The surface covered by this nanobody was a largely helical face of the target, where hydrophobic and aromatic side chains lay among charged ones. The target was a type II secretion system protein GspE N-terminal domain-containing protein from Spirochaetota, possibly a single domain of it. All structures and outcomes here were computed, not measured, and real binding may differ.

Target sequence: MQIGQMLIQEGLITKEELNVGLALQRYKRKNQKLGEILIDIGYLTIKDFEQILFMQLQDIDLEKELEQV

Starting nanobody: QVQLQESGGGLVQPGGSLRLSCAASGRTSSSDPNSWFRQAPGKEREFVAVAIFAYGSIFYADSVQGRFTVSRDDAKNTVYLQMNSLKPEDTAVYYCAIKVELPSGRLETYWGQGTQVTVSS

The two are predicted to dock like this:
Amino acid sequence: MQIGQMLIQEGLITKEELNVGLALQRYKRKNQKLGEILIDIGYLTIKDFEQILFMQLQDIDLEKELEQV
Amino acid sequence: QVQLQESGGGLVQPGGSLRLSCAASGRTSSSDPNSWFRQAPGKEREFVAVAIFAYGSIFYADSVQGRFTVSRDDAKNTVYLQMNSLKPEDTAVYYCAIKVELPSGRLETYWGQGTQVTVSS
Repeated sequence: MQIGQMLIQEGLITKEELNVGLALQRYKRKNQKLGEILIDIGYLTIKDFEQILFMQLQDIDLEKELEQV
Repeated sequence: QVQLQESGGGLVQPGGSLRLSCAASGRTSSSDPNSWFRQAPGKEREFVAVAIFAYGSIFYADSVQGRFTVSRDDAKNTVYLQMNSLKPEDTAVYYCAIKVELPSGRLETYWGQGTQVTVSS
């Protein structure tokens, strides 16, 4: 699951706020990750971003375990 | 807990100017991001500007860069959108929003009701 979809699913940002981050990434900050942009503009806290990254890593580990079964 | 009221919309000719106001009531901070969005008939709501006044961080959509300016009057707890060189494609309902840190540490977004801007000859 992409990080933007996870942020909305967890109620941390709105669809409109995600679109702000994506627009800034596309046109002004091509080399910056979406989560970093959202933190810079105040839509996301570092704590919540770290929690989402942790959840994303757990999803990857679970998928690897299921593939090995 | 936070209420936002937009005002200053109206009918203007192409090339004209308008200043929108977003008055906030309730507990807010200059560290809270203030945003402007707009929605034209039949389109999705689109980003116009976002500002964090405490840090001097202000970002604009490419379509309005150089024509629109965001500012704040701290005493009135009011954010402004100065719109210059208006074009018919700027016609939309304009919304302000603020993302506020709650006592729990959770962030919450509040929206205004919108103000109509019409740019037509």

Numbering runs sequentially along each chain. Every substitution was made in the binder, and each mutant was compared with the baseline, the best design up to that point.

The first mutant changed phenylalanine 59 to proline in CDR2, where the ring had rested against the target's Leu24. Predicted affinity stayed about level, and the baseline stood. Proline still reached Leu24, while the binder's Tyr55 picked up the target's Asp40, so an aromatic ring seemed dispensable here.

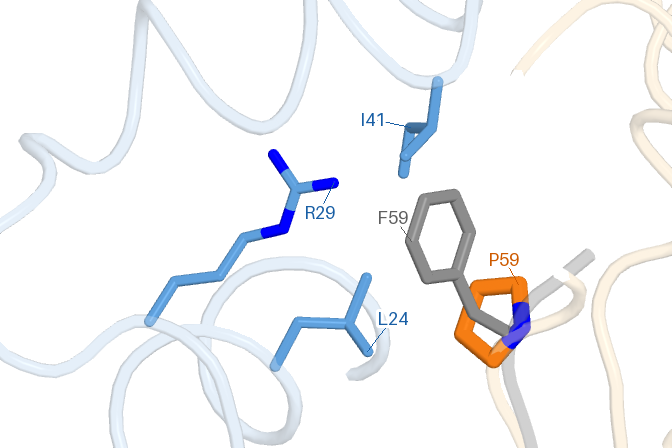
Phenylalanine 59 to proline, with the old side chain gray, the new one orange, and target residues Leu24, Arg29 and Ile41 blue. The close-ups each come from a single predicted structure, whose polar contacts are dashed; the text follows the consensus of the predictions, so the two can differ.

Next came lysine 99 to valine in CDR3. The lysine had formed a salt bridge with the target's Glu17, hydrogen bonded to the backbone of Leu12 and Tyr43, and lain against Glu17 and Tyr43. The computed verdict was a large loss. The mutant could not be placed reliably, probably because short, uncharged valine offered neither the reach nor the polar tip.

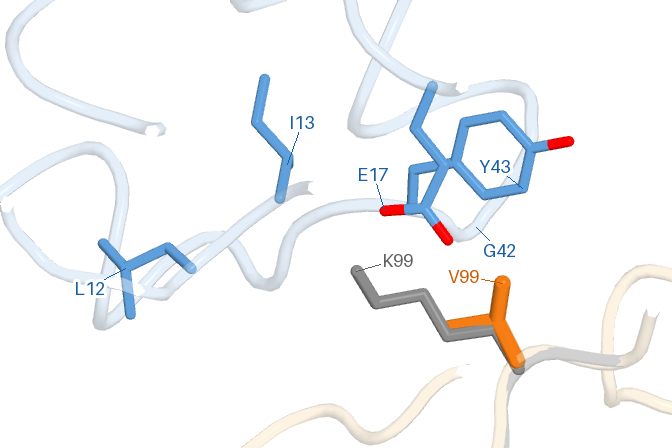
Lysine 99 to valine, overlaid on the baseline pose near the target's Leu12, Glu17 and Tyr43.

Serine 35 to proline altered a CDR1 residue that had hydrogen bonded to the target's Tyr43. Here, predicted binding got much worse. No dependable arrangement emerged. Proline has no hydrogen bond donor and restricts the backbone, and either property could have been responsible.

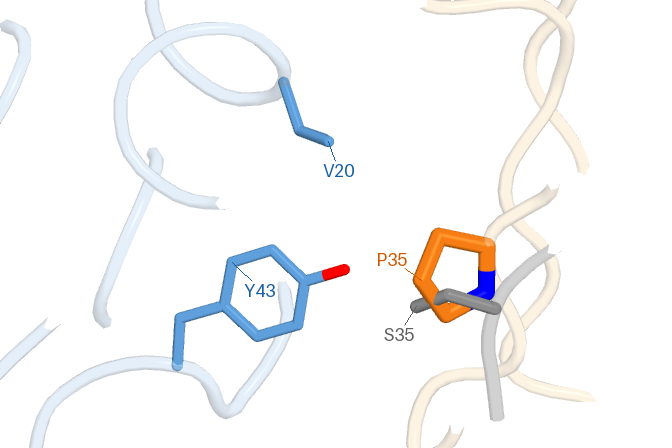
Serine 35 to proline, beside the target's Val20 and Tyr43.

One mutant combined proline 33 to alanine, isoleucine 58 to threonine and lysine 99 to arginine. Pro33, in CDR1, had touched the target's Gly42 and Tyr43, Ile58 had no consistent partner, and Lys99 had held Glu17 and the nearby backbone. The model suggested that this set hindered recognition. The binder's position became uncertain, and no single substitution could be blamed.

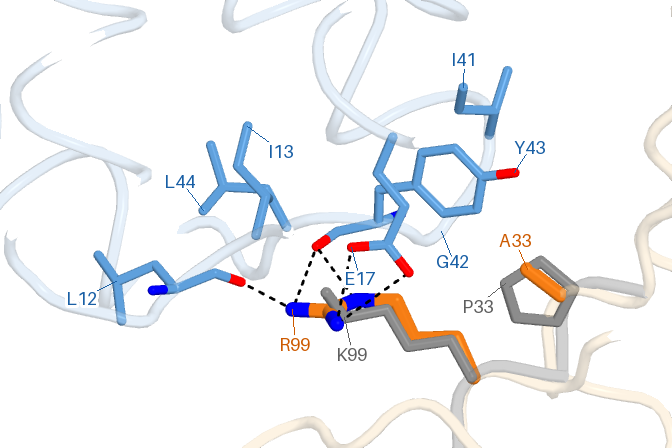
Lysine 99 to arginine and proline 33 to alanine, near the target's Glu17, Gly42 and Tyr43.

Proline 33 to alanine and lysine 99 to arginine were then joined by glutamate 101 to glutamine, at a CDR3 position without a lasting target contact. Predicted affinity fell far below the baseline. Again the complex was poorly defined. The shared pair of substitutions came under suspicion, although their effects could not be separated.

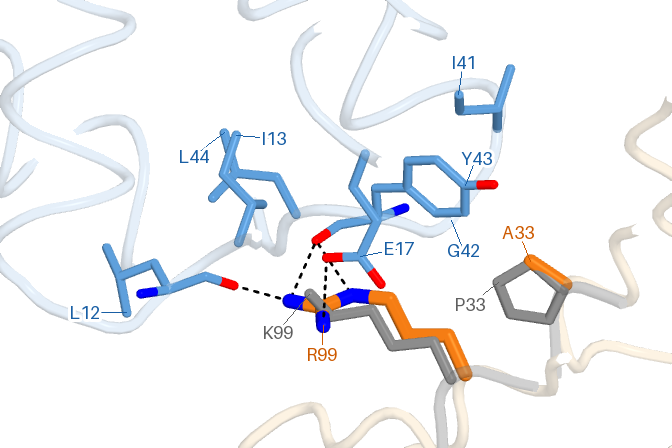
Lysine 99 to arginine and proline 33 to alanine, among the target's Leu12, Glu17, Gly42 and Tyr43.

Valine 50 to arginine replaced a CDR2 side chain that had sat against the target's Val20. The modelled result was a heavy loss, with no trustworthy placement of the binder. Burying a charge against a hydrophobic patch costs hydration, which was a plausible cause.

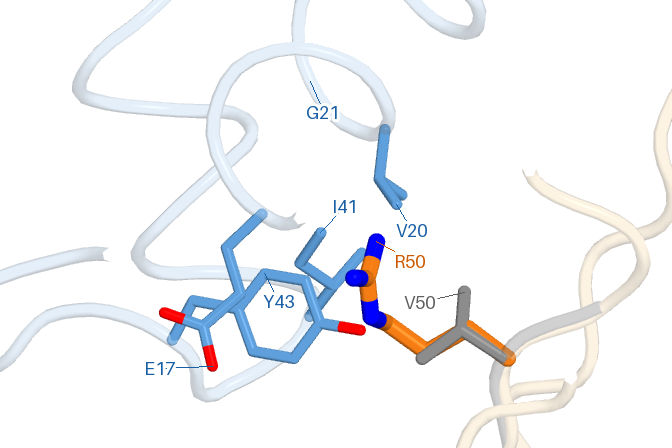
Valine 50 to arginine, overlaid on the baseline pose near the target's Val20, Ile41 and Tyr43.

Valine 50 to phenylalanine changed the same neighbor of the target's Val20. This time predicted binding got better, and the mutant became the baseline. The ring met the target's Ile41 and Tyr43 instead, while the binder's Asp62 left Tyr27. A larger nonpolar group apparently filled the available space well in this setting.

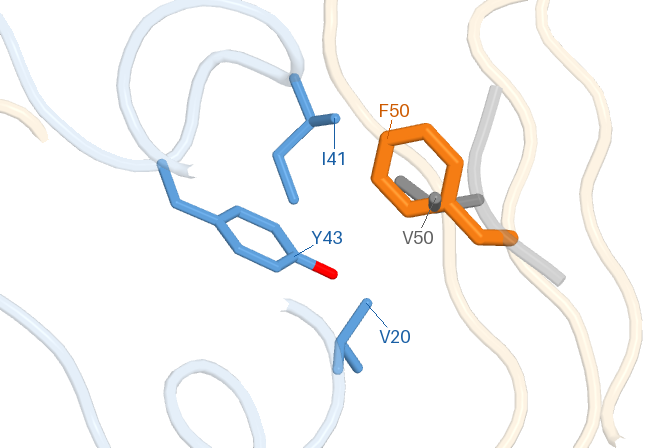
Valine 50 to phenylalanine, with the target's Val20, Ile41 and Tyr43.

Onto that baseline went serine 35 to asparagine, phenylalanine 59 to aspartate and, in CDR3, threonine 109 to methionine. The old residues had engaged the target's Tyr43, Leu24 and Glu17, respectively. The model indicated poorer recognition, so the set was dropped. Asn35 kept the hydrogen bond and leaned on Tyr43, Asp59 added a salt bridge to Arg29, and Met109 lay against Glu17 and Tyr43. However, threonine's hydrogen bond to Glu17 disappeared, as did the binder's links from Lys99 to the Leu12 backbone and from Glu44 to Lys15. These mixed changes offered no clear explanation.

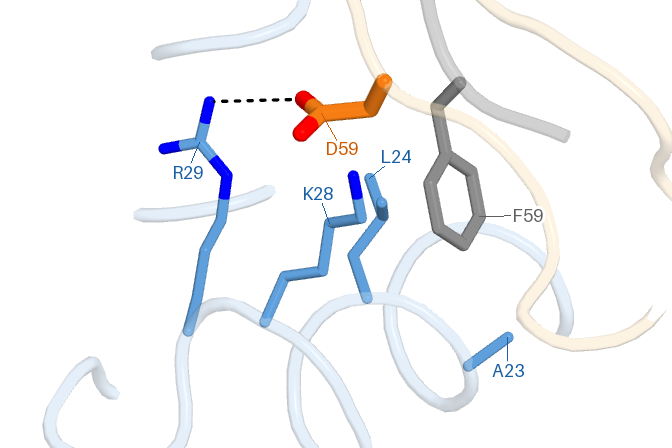
Phenylalanine 59 to aspartate, near the target's Leu24, Lys28 and Arg29.

Phenylalanine 59 to aspartate was then made alone, at the contact with the target's Leu24. Predicted affinity diminished. Aspartate still touched Leu24 but formed no salt bridge, and the binder's Lys99 lost its bond to the Tyr43 backbone. An unpaired charge beside a leucine may have been the cost.

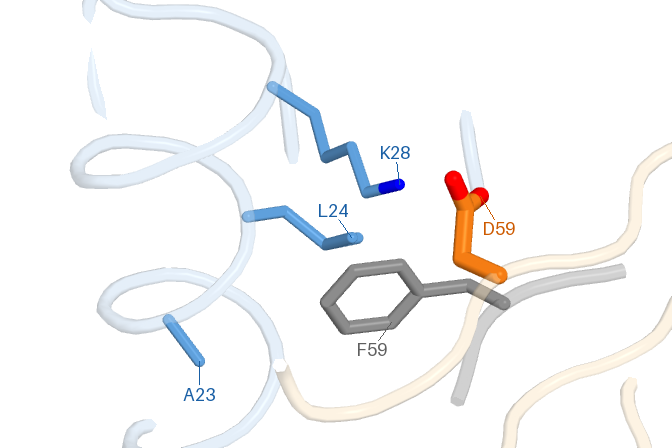
Phenylalanine 59 to aspartate, beside the target's Ala23, Leu24 and Lys28.

Proline 33 to alanine was also isolated, removing the ring that had met the target's Gly42 and Tyr43. The computed verdict was a steep loss, and the binder found no convincing position. Proline probably supplied both a close fit and a stiff loop. This substitution might have sufficed to harm the earlier combinations that contained it.

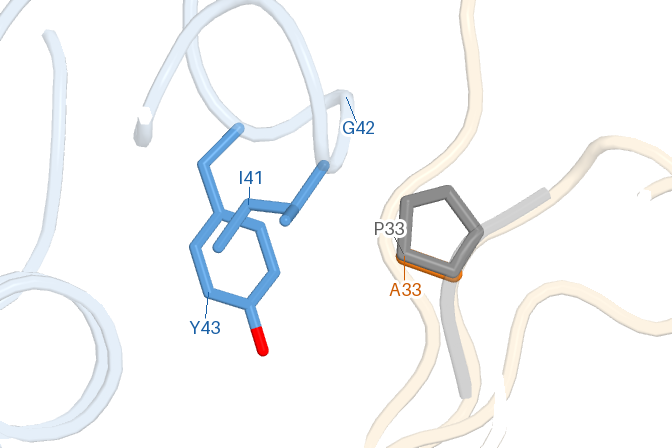
Proline 33 to alanine, overlaid on the baseline pose by the target's Ile41, Gly42 and Tyr43.

Another mutant combined serine 35 to asparagine, phenylalanine 50 to valine and phenylalanine 59 to aspartate. Ser35 had bonded to the target's Tyr43, Phe50 had touched Ile41 and Tyr43, and Phe59 had touched Leu24. Predicted binding got much better, making this the new baseline. Asn35 both bonded to and rested on Tyr43, Val50 met Ile41, and Asp59 kept Leu24 while pairing with Arg29. In the binder's framework, Arg45 formed a salt bridge with Glu16 and Phe47 reached Leu24, though Glu44 lost Lys15. Since valine merely restored the starting residue, the advance over the starting design came from Asn35 and Asp59, in unknown shares.

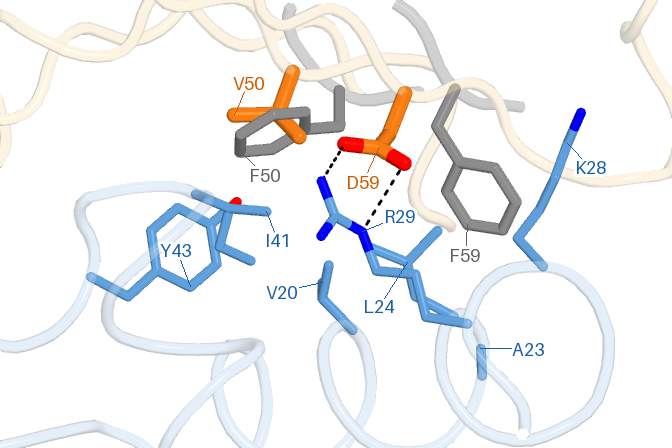
Phenylalanine 59 to aspartate and phenylalanine 50 to valine, with the target's Val20, Leu24, Arg29, Ile41 and Tyr43.

Serine 57 to glutamate changed a CDR2 residue that had only grazed the target's Arg29 and Asp40. The model suggested weaker recognition, and the baseline was kept. Glu57 did form a salt bridge with Arg29, but the binder's Asp59 already used that partner and the target's Asp40 was close. Crowded negative charge may have outweighed the attraction.

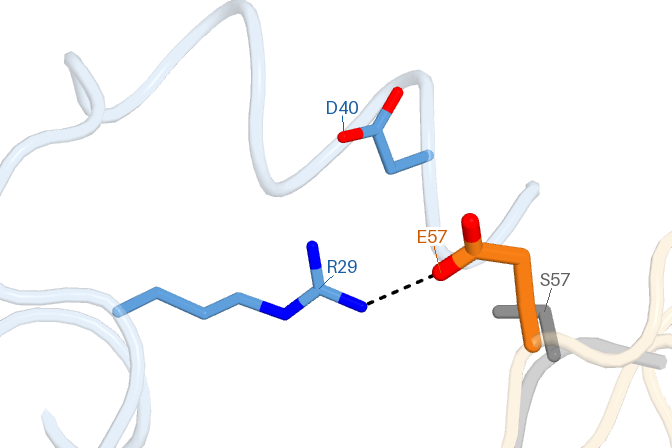
Serine 57 to glutamate, near the target's Arg29 and Asp40.

Proline 33 to tyrosine revisited the CDR1 residue, which now rested on the target's Gly42. Predicted affinity dropped sharply, and the binding arrangement was left unresolved. Because both a smaller and a larger replacement fared badly, proline's particular shape and backbone constraint seemed to matter.

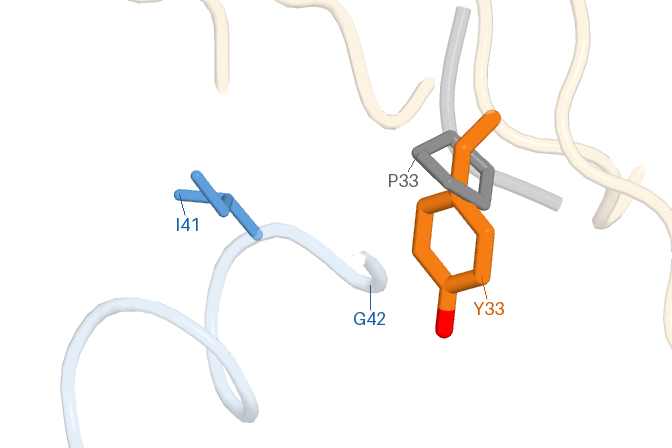
Proline 33 to tyrosine, beside the target's Ile41 and Gly42.

Isoleucine 52 to alanine shortened a CDR2 side chain that had nestled against the target's Ile41. The modelled outcome was a large loss. Alanine held no stable contact, although binder residues 57 to 59 made new polar links to the target's Lys28 and Arg29. Those evidently could not replace the hydrophobic contact.

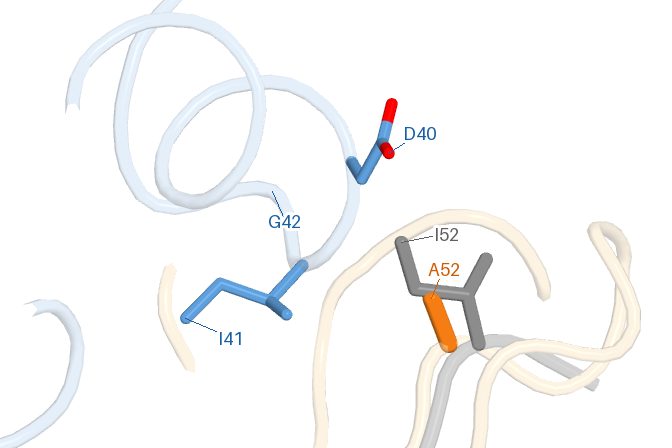
Isoleucine 52 to alanine, near the target's Asp40, Ile41 and Gly42.

Glycine 105 to arginine affected a CDR3 position that had just brushed the target's Thr45. Predicted binding stayed roughly where it was, and the substitution was not adopted. Arginine found no lasting partner, and the binder's Leu107 slipped off Tyr43. The position probably faced mostly solvent.

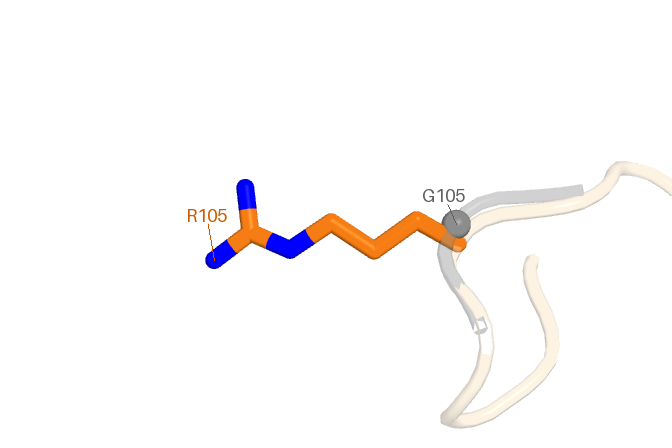
Glycine 105 to arginine, with no target residue close enough to be drawn.

Lysine 99 to glutamine removed the charge that had paired with the target's Glu17, from a side chain also lying on Tyr43. The model suggested severely hindered recognition and gave no reliable complex. Glutamine can still donate hydrogen bonds, so this result, alongside valine's, pointed to lysine's positive charge and reach.

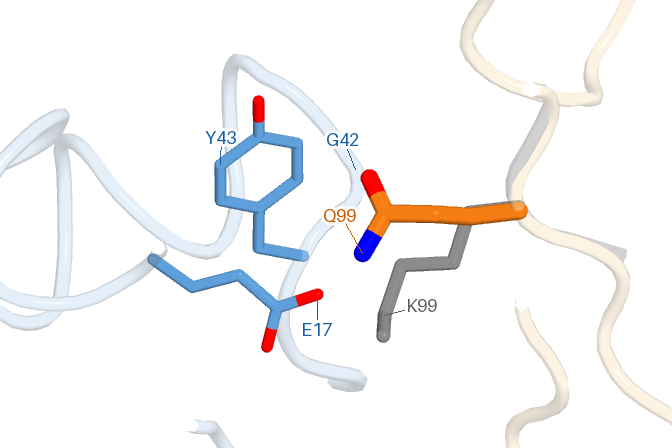
Lysine 99 to glutamine, overlaid on the baseline pose near the target's Glu17, Gly42 and Tyr43.

Serine 57 to glycine, lysine 99 to arginine and leucine 107 to phenylalanine were made together. Ser57 had skimmed the target's Arg29 and Asp40, Lys99 had engaged Glu17 and Tyr43, and Leu107, in CDR3, had spanned Tyr43, Leu44 and Thr45. Predicted affinity was greatly diminished. Arg99 kept the salt bridge and bonded to the backbone of Leu12 and Tyr43, but Gly57 had no regular partner and Phe107 retained only Thr45. Losing leucine's fit was a possible cause, though it was not isolated.

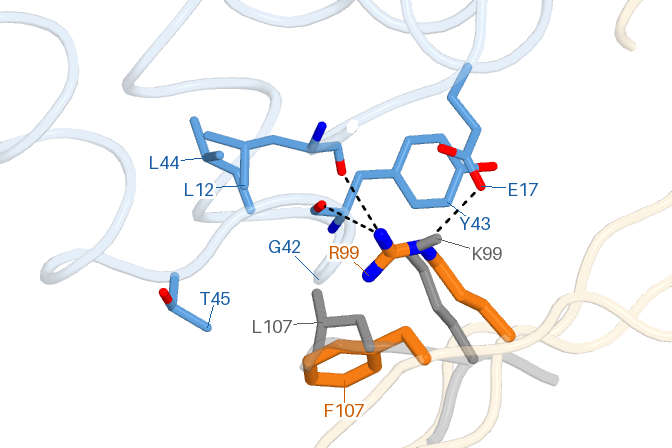
Lysine 99 to arginine and leucine 107 to phenylalanine, with the target's Glu17, Tyr43, Leu44 and Thr45.

Threonine 109 to methionine was made alone, where the threonine by now scarcely reached the target's Glu17. The computed verdict was a gain, and the mutant became the baseline. Met109 lay against Glu17 and Tyr43, and Lys99 regained its bond to the Tyr43 backbone. The binder's Pro33 and Trp111 also reached Ile41 and Glu16, respectively. The longer, flexible side chain probably covered surface that threonine had left open.

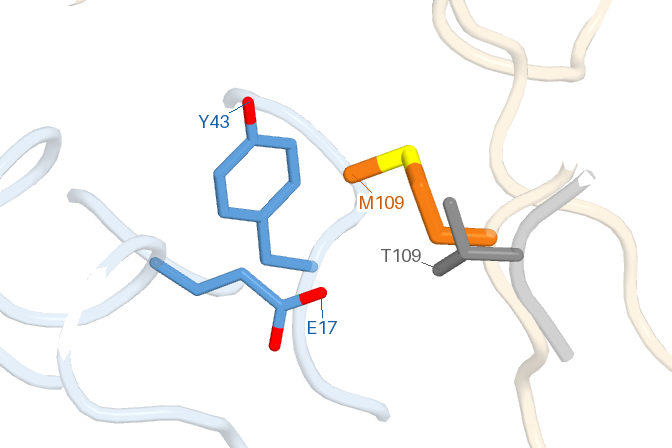
Threonine 109 to methionine, beside the target's Glu17 and Tyr43.

That mutant was the best design overall, predicted to bind far better than the start and with a confidently modelled interface. It carried serine 35 to asparagine, phenylalanine 59 to aspartate and threonine 109 to methionine. The same set had fared poorly alongside Phe50, so a residue that helped in the starting design hurt in this setting, perhaps through crowding around the target's Tyr43.

Final nanobody: QVQLQESGGGLVQPGGSLRLSCAASGRTSSSDPNNWFRQAPGKEREFVAVAIFAYGSIDYADSVQGRFTVSRDDAKNTVYLQMNSLKPEDTAVYYCAIKVELPSGRLEMYWGQGTQVTVSS

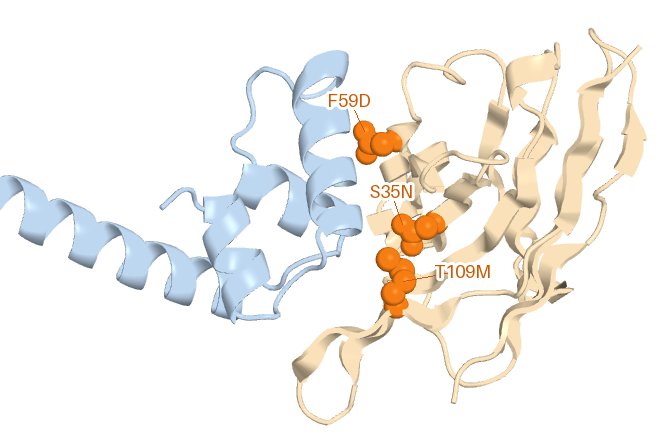
The whole final complex, with the target pale blue, the binder pale orange, and side chains differing from the start as orange spheres.

Taken together, the predictions favored a binder that paired Lys99 with the target's Glu17 and surrounded the target's Tyr43 with hydrogen-bonding Asn35 and nonpolar Leu107 and Met109. The target's Ile41 and Gly42 called for a snug hydrophobic fit from Pro33, Val50 and Ile52. Asp59 was favored in the company of Asn35 and Val50, where it reached the target's Arg29. The framework completed the interface, with Phe37, Phe47 and Trp111 along the target's Glu16, Val20 and Leu24, and Arg45 paired with Glu16.

The predictions argued against replacing Pro33, neutralizing Lys99, trimming Ile52, or placing proline at 35, arginine at 50 or another acid at 57. They also disfavored keeping bulky Phe50 once Asn35, Asp59 and Met109 were present. An added salt bridge was not enough by itself, and each side chain had to suit its neighbors in the binder as well as the target.